User: What is the target, and where does the binder sit?

Expert: It is a DUF922 domain-containing protein from Sphingomonas, possibly a single domain of it. The site comprises an exposed strand, the loop after it and a neighbouring patch around a tryptophan.

User: I have these sequences, the binder being a 93-residue minibinder.

Target: MMVGMVGLLLGAAIAAPDGGMAHSMRVDHRSGTVQSDYTADVRVTHQQVGTVGAGGRPSTLRCVWRAGLVVERQARHASGSTLARSFTHDAAIEGSRPGWCSAQKAAIAQEVARRDAVLQARLVQLAQEDHPVLHAEIDRMHGTTQAG

Starting binder: EEEEEEEEEEELEELLEDLQDGDFEFSLKEGVDENGEPYYNVKIELGDGEAYVFQTKNGREYEEVPGTSTEEEAMRLLLRYIREIMRRRRRRR

Backbone model:
């Protein structure tokens, strides 16, 4: 790669994600209007767990899973400035299934896909929680004073 | 007609069925590092409180099993350590 782009793909002014969830909002600020765009990818992680009881009791196998959000925020100030933030939310939904994770991954992915409304609601919530962070970033960038 | 990924799982199930005197718990937990690459945390916890913790990717704290980041390789390492623990607990000549 001879391009002089940011060496890493996360958090830089990279093209908007193409298949994830999205949420947009507008923030009014005394320095100008800010358009804030959030995109998220769902990330599912698995934990294979097994136990064996004393005295030769039967073993149990369980696949514990969590679906979280990997969020990118690009905010564009009226001045043309951009404000990027990347963050994650580890467990928007979670569950478990009996058996091997390797055998359950497709079923887990389908269950996560069926819960897209829950994940979308969590993205909206995360965007709302990001609002004071974004506001503080705007204040720092544009020299806003607290004129009382 | 067993191939692929099921060999390690079947072997682990056989080992679990052969255990007799003692509880233990194992966990193979998937993680993603800052570069987006997968890694696995392997934990084996025995009923007497002894625990073994490994990470399948090179890291400062858990670099006992370098050079692997696939689930299959992590399973093989889990099996190897369980066999070794069981062998030590039997203490046979």

How are mutants judged?

Expert: Each is compared with the running best, initially the starting binder. All structures and binding outcomes here are computed predictions, and none comes from an assay.

User: What does Gly22Glu/Glu25Thr/Leu28Ile/Val32Phe do?

Expert: It is predicted to bind better and becomes the running best. On the binder's first strand, Phe32 covers target Arg43 and Thr45, where valine reached only Arg43. Thr25 still rests on target Thr51, Ile28 keeps the backbone hydrogen bond to target Gln48, and loop position 22 remains peripheral. Binder Ser27 gains packing against target Gln47, while binder Leu19 eases off target Val52. The larger ring and the strand-friendly threonine and isoleucine may all help, but their shares are unknown.

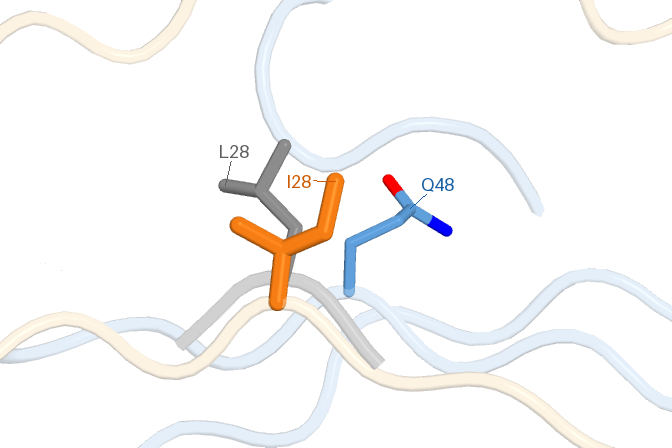
Leu28Ile beside target Gln48, with the old side chain gray, the new one orange and target residues blue. In every panel, a dashed line is a polar contact in that particular model; a bond that most other predictions lack is treated as absent in the text.

User: What about Glu9Phe/Phe32Ala?

Expert: This mutant is predicted to bind worse, and cannot be placed reliably on the target. Glu9, in the binder's first helix, lay against target Trp100 and hydrogen-bonded to Ser102. Phenylalanine cannot make that bond, and alanine removes the ring at 32, so either could be responsible.

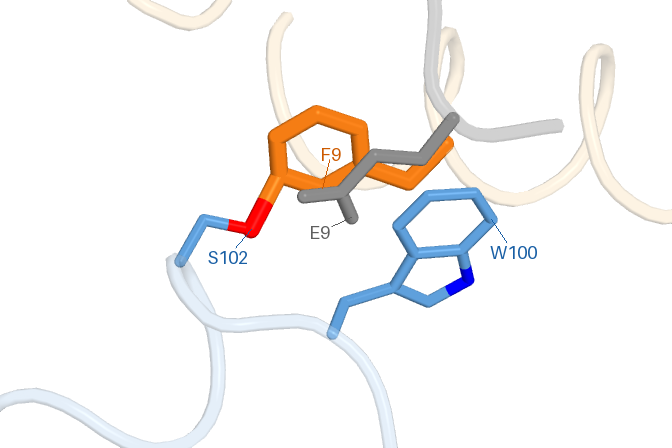
Glu9Phe with target Trp100 and Ser102.

User: And Phe32Leu alone?

Expert: It underperforms in silico. Leucine keeps the contact with target Arg43 but misses Thr45, as valine did. A broad, flat ring seems better able to span both.

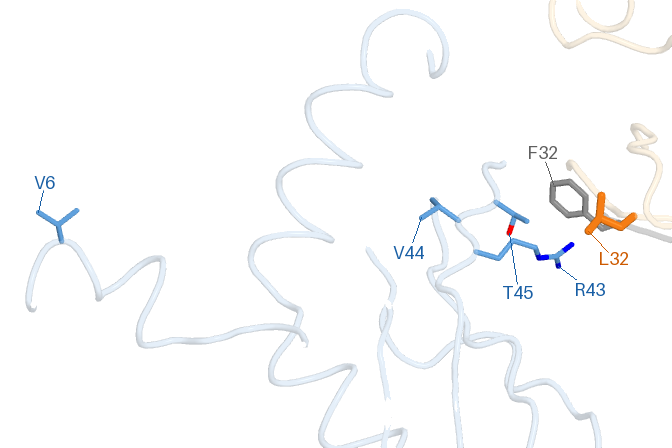
Phe32Leu with target Arg43, Val44 and Thr45.

User: How does Glu30Tyr fare?

Expert: It is predicted to bind far more weakly, with no dependable placement. Glu30, on the binder's first strand, paired its backbone with target His46 and also hydrogen-bonded to that residue through its side chain. Tyrosine probably cannot reproduce the carboxylate's bonds, and its bulk may add a penalty.

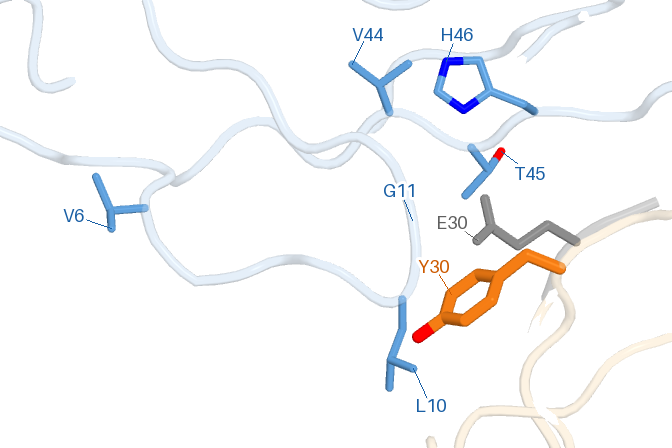
Glu30Tyr near target Val44, Thr45 and His46.

User: What happens with Leu12Phe/Leu19Ser/Phe26Val/Glu30Asn?

Expert: The calculation strongly disfavors it and leaves its position uncertain. In the binder's first helix, Leu12 touched target Trp100 and Leu19 grazed Val52. On the strand, Phe26 lay over target Val49 and Gly50, and Glu30 bonded to His46. With so much altered, no single mutation can be blamed.

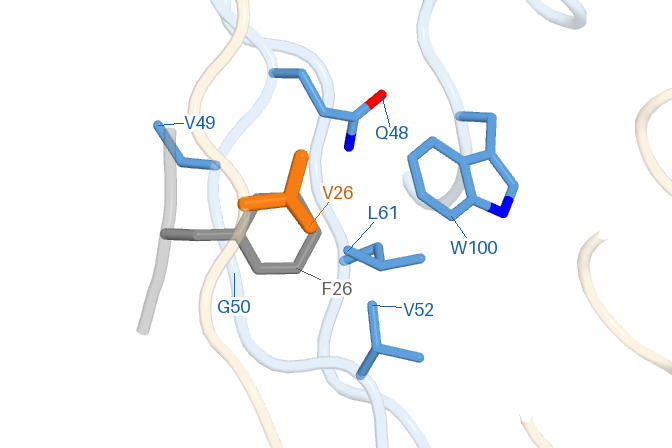
Phe26Val among target Val49, Gly50, Val52 and Leu61.

User: And Asp23Tyr?

Expert: Predicted binding is worse. This binder loop aspartate sat against target Ala54, hydrogen-bonded to its backbone and formed a salt bridge with Arg57. Tyrosine loses all that and only brushes target Thr51 and Val52, while binder Glu13 leaves target Leu61. A small acidic group appears to suit this loop better.

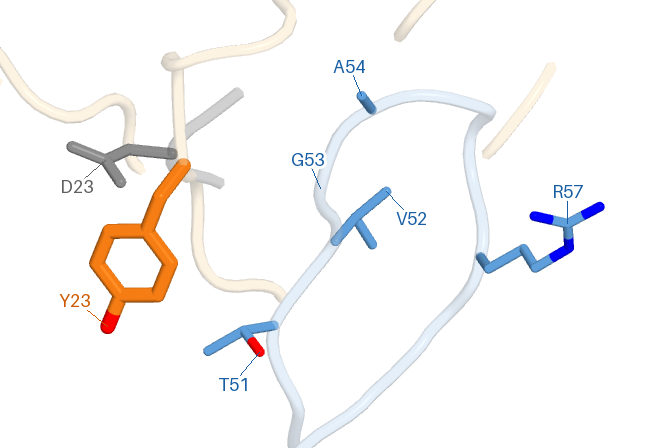
Asp23Tyr with target Thr51, Val52, Ala54 and Arg57.

User: What of Glu9His/Asp23Gly/Phe24His/Glu30Lys?

Expert: It underperforms badly in silico, and no trustworthy complex emerges. It removes the acidic groups that bonded to target Ser102, Ala54 and His46, and makes strand residue Phe24, which covered target Val52, more polar. Any of these could contribute.

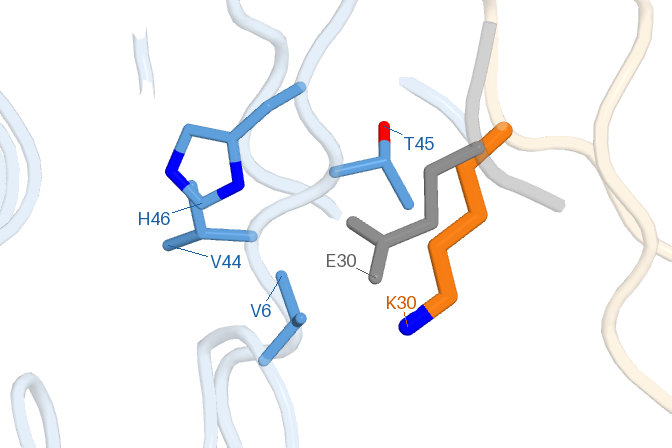
Glu30Lys, laid onto the earlier design's pose, near target Thr45 and His46.

User: What does Phe26Asn do?

Expert: Binding is predicted to be much weaker, and the docking is unresolved. Phe26 paired its backbone with target Gly50 and packed over Val49 and Gly50. Glycine leaves room on a strand's face that a large nonpolar neighbour can cover. Small, polar asparagine probably covers it poorly, and is also a weak strand former.

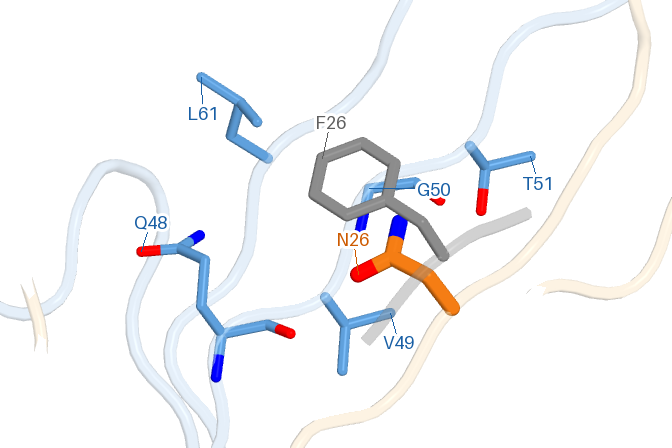
Phe26Asn, laid onto the earlier design's pose, by target Val49, Gly50 and Leu61.

User: And Ile28Ser?

Expert: The calculation heavily disfavors it and finds no convincing binding mode. Ile28's interface contact was a backbone hydrogen bond to target Gln48, which serine could also make, so contacts don't explain this. A larger hydrophobic residue may steady the binder's own strand.

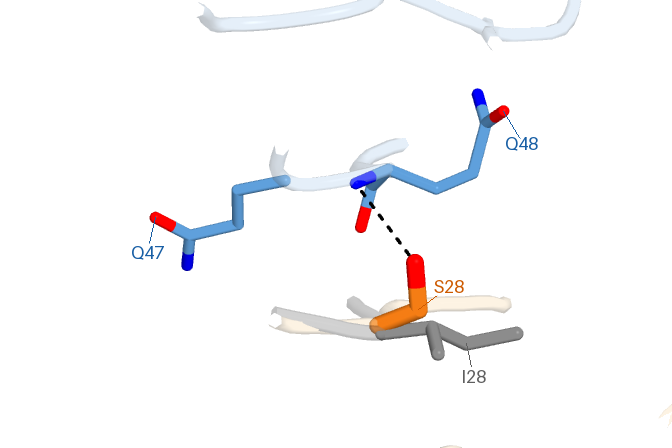
Ile28Ser beside target Gln47 and Gln48.

User: How about Glu8Leu?

Expert: This mutant is predicted to bind more tightly and is carried forward. Neither residue at this position in the binder's first helix keeps contact with the target, so any benefit seems indirect. Leucine may stabilize the helix by reducing repulsion among its many glutamates.

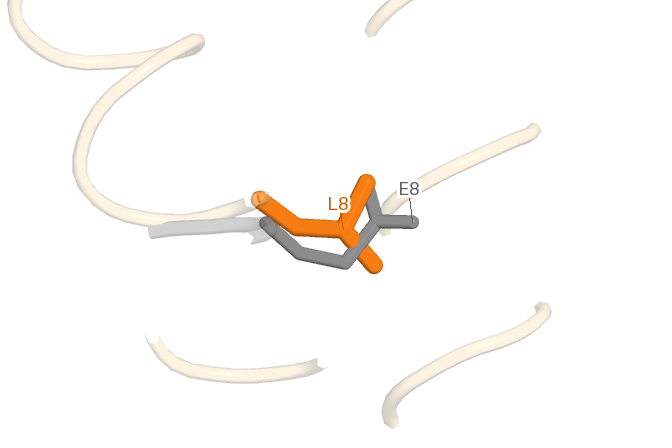
Glu8Leu, with no target residue close enough to draw.

User: And Glu5Gln?

Expert: It outperforms in silico and becomes the running best. Glu5, in the same helix, only skimmed target Ser102, and glutamine has no lasting contact. The interface offers no explanation, though this again removes a charge from a very acidic stretch.

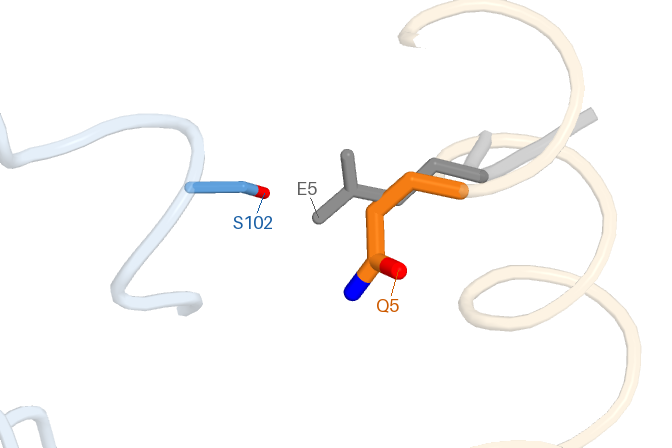
Glu5Gln near target Ser102.

User: What does Glu30Ala do?

Expert: It is predicted to bind more weakly. Alanine preserves the backbone pairing with target His46 but loses the side-chain hydrogen bond to that residue's backbone. This suggests the glutamate itself contributes, and the milder setback than with tyrosine fits an extra cost for bulk.

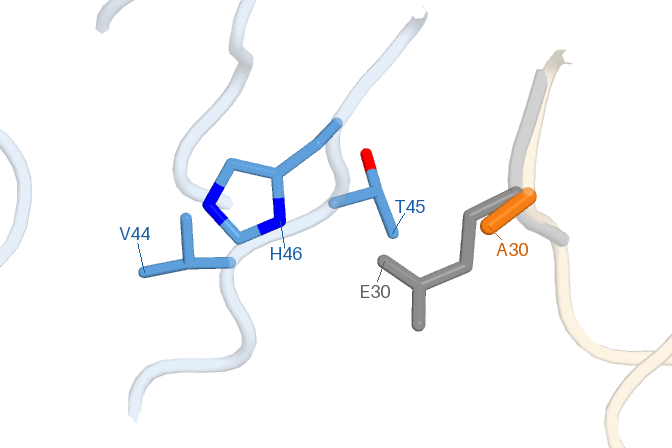
Glu30Ala with target Val44, Thr45 and His46.

User: What about Gln20Glu/Phe26Asn/Ser27Ile/Lys29Phe?

Expert: It is predicted to bind far worse, without a credible pose. Binder loop residue Gln20 had a backbone bond to target Gly55. On the strand, Ser27 hydrogen-bonded to target Gln47, and Lys29 lay against Gln47, near the like charge of target Arg66. Phe26Asn was strongly disfavored alone and may suffice here, so little can be said of the others.

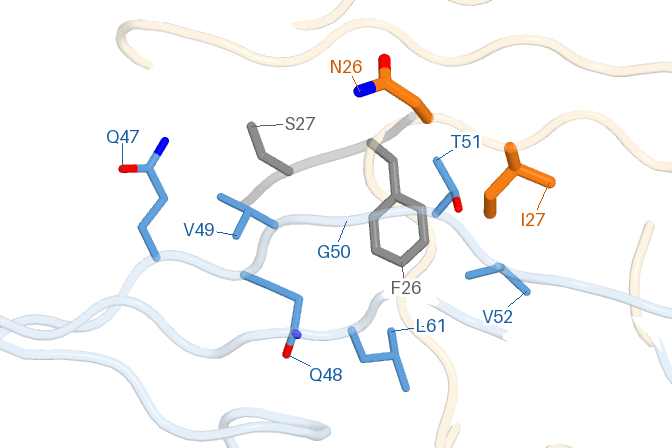
Phe26Asn and Ser27Ile along target Gln47, Val49 and Gly50.

User: And Val53Gly/Thr56Gln?

Expert: The calculation favors this pair, making it the running best. Binder positions 53, in a loop, and 56, in the fourth strand, have no persistent target contact before or after. Binder Phe26 now reaches target Leu61, while Ser27 slips off target Val49. Glycine might ease a turn and adjust the sheet, but the mutations are not tested separately.

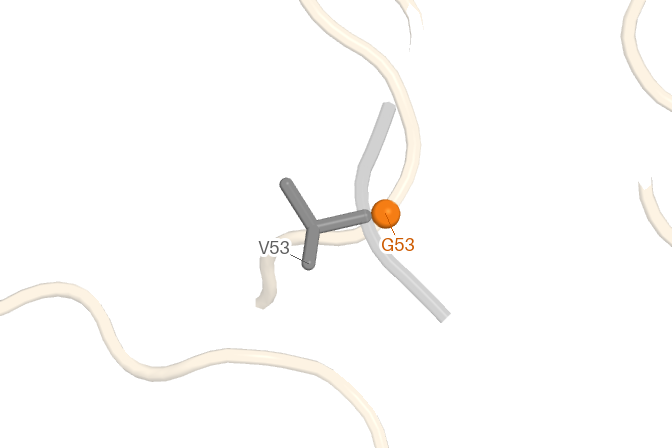
Binder Val53Gly, with no target residue near enough to draw.

User: What does Glu9Ala/Leu19Val/Asp21Gly/Phe26Met do?

Expert: It is predicted to bind about equally well, so the running best stays. Ala9 still touches target Trp100 but loses the Ser102 bond. Val19 packs against target Val52 and Ala54 and bonds to the Gly55 backbone, while Gly21's backbone bonds to target Arg57. Met26 keeps the pairing with target Gly50, trading Val49 and Leu61 for Val52. Neighbouring contacts shift too, and gains may offset losses.

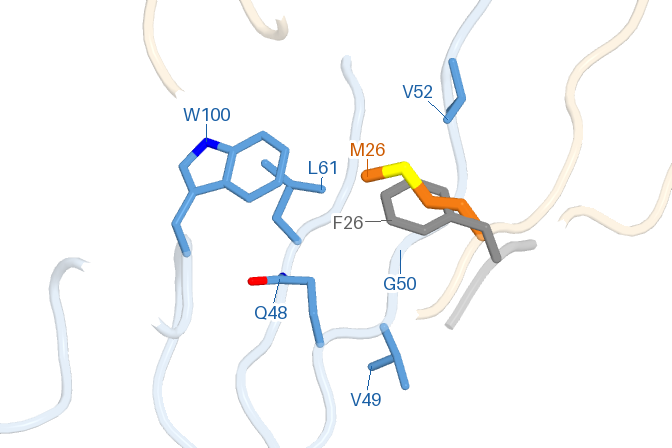
Phe26Met among target Val49, Gly50, Val52 and Leu61.

User: Which design is best overall?

Expert: The one carrying Glu5Gln/Glu8Leu/Gly22Glu/Glu25Thr/Leu28Ile/Val32Phe/Val53Gly/Thr56Gln. It is predicted to bind far better than the start, with a confidently modelled interface.

Final binder: EEEEQEELEEELEELLEDLQDEDFTFSIKEGFDENGEPYYNVKIELGDGEAYGFQQKNGREYEEVPGTSTEEEAMRLLLRYIREIMRRRRRRR

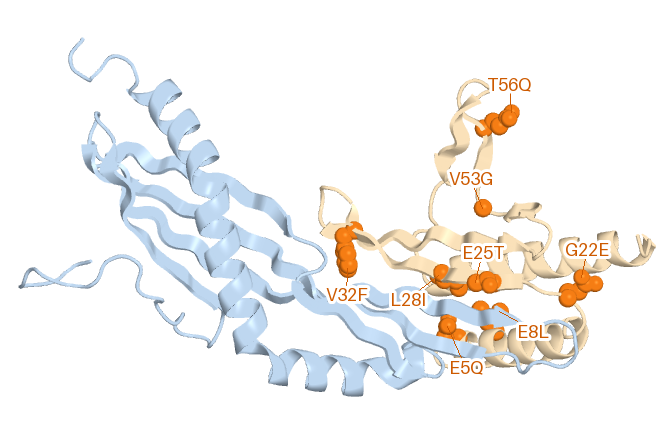
The final complex, with the target pale blue, the binder pale orange and side chains that differ from the start as orange spheres.

User: So what does this target want from a binder?

Expert: The predictions favor a strand whose positions 24, 26, 28 and 30 pair with the backbone of target Val52, Gly50, Gln48 and His46. They prefer a large nonpolar side chain at binder 26, with phenylalanine retained and methionine tolerated in combination. They also favor a hydrophobic residue such as isoleucine at 28, glutamate at 30, phenylalanine at 32 over target Arg43 and Thr45, and aspartate at 23 beside target Ala54.

In the model, binder Glu9, Leu12, Glu13 and Met75 surround target Trp100, and binder Glu71 forms a salt bridge with target Lys105, though none is tested alone. Neutral residues are favored over glutamate at binder 5 and 8, at or beyond the interface's edge.

The calculations advise against small polar residues at binder 26 or 28, tyrosine at 23 or 30, and trimming the side chains at 30 or 32.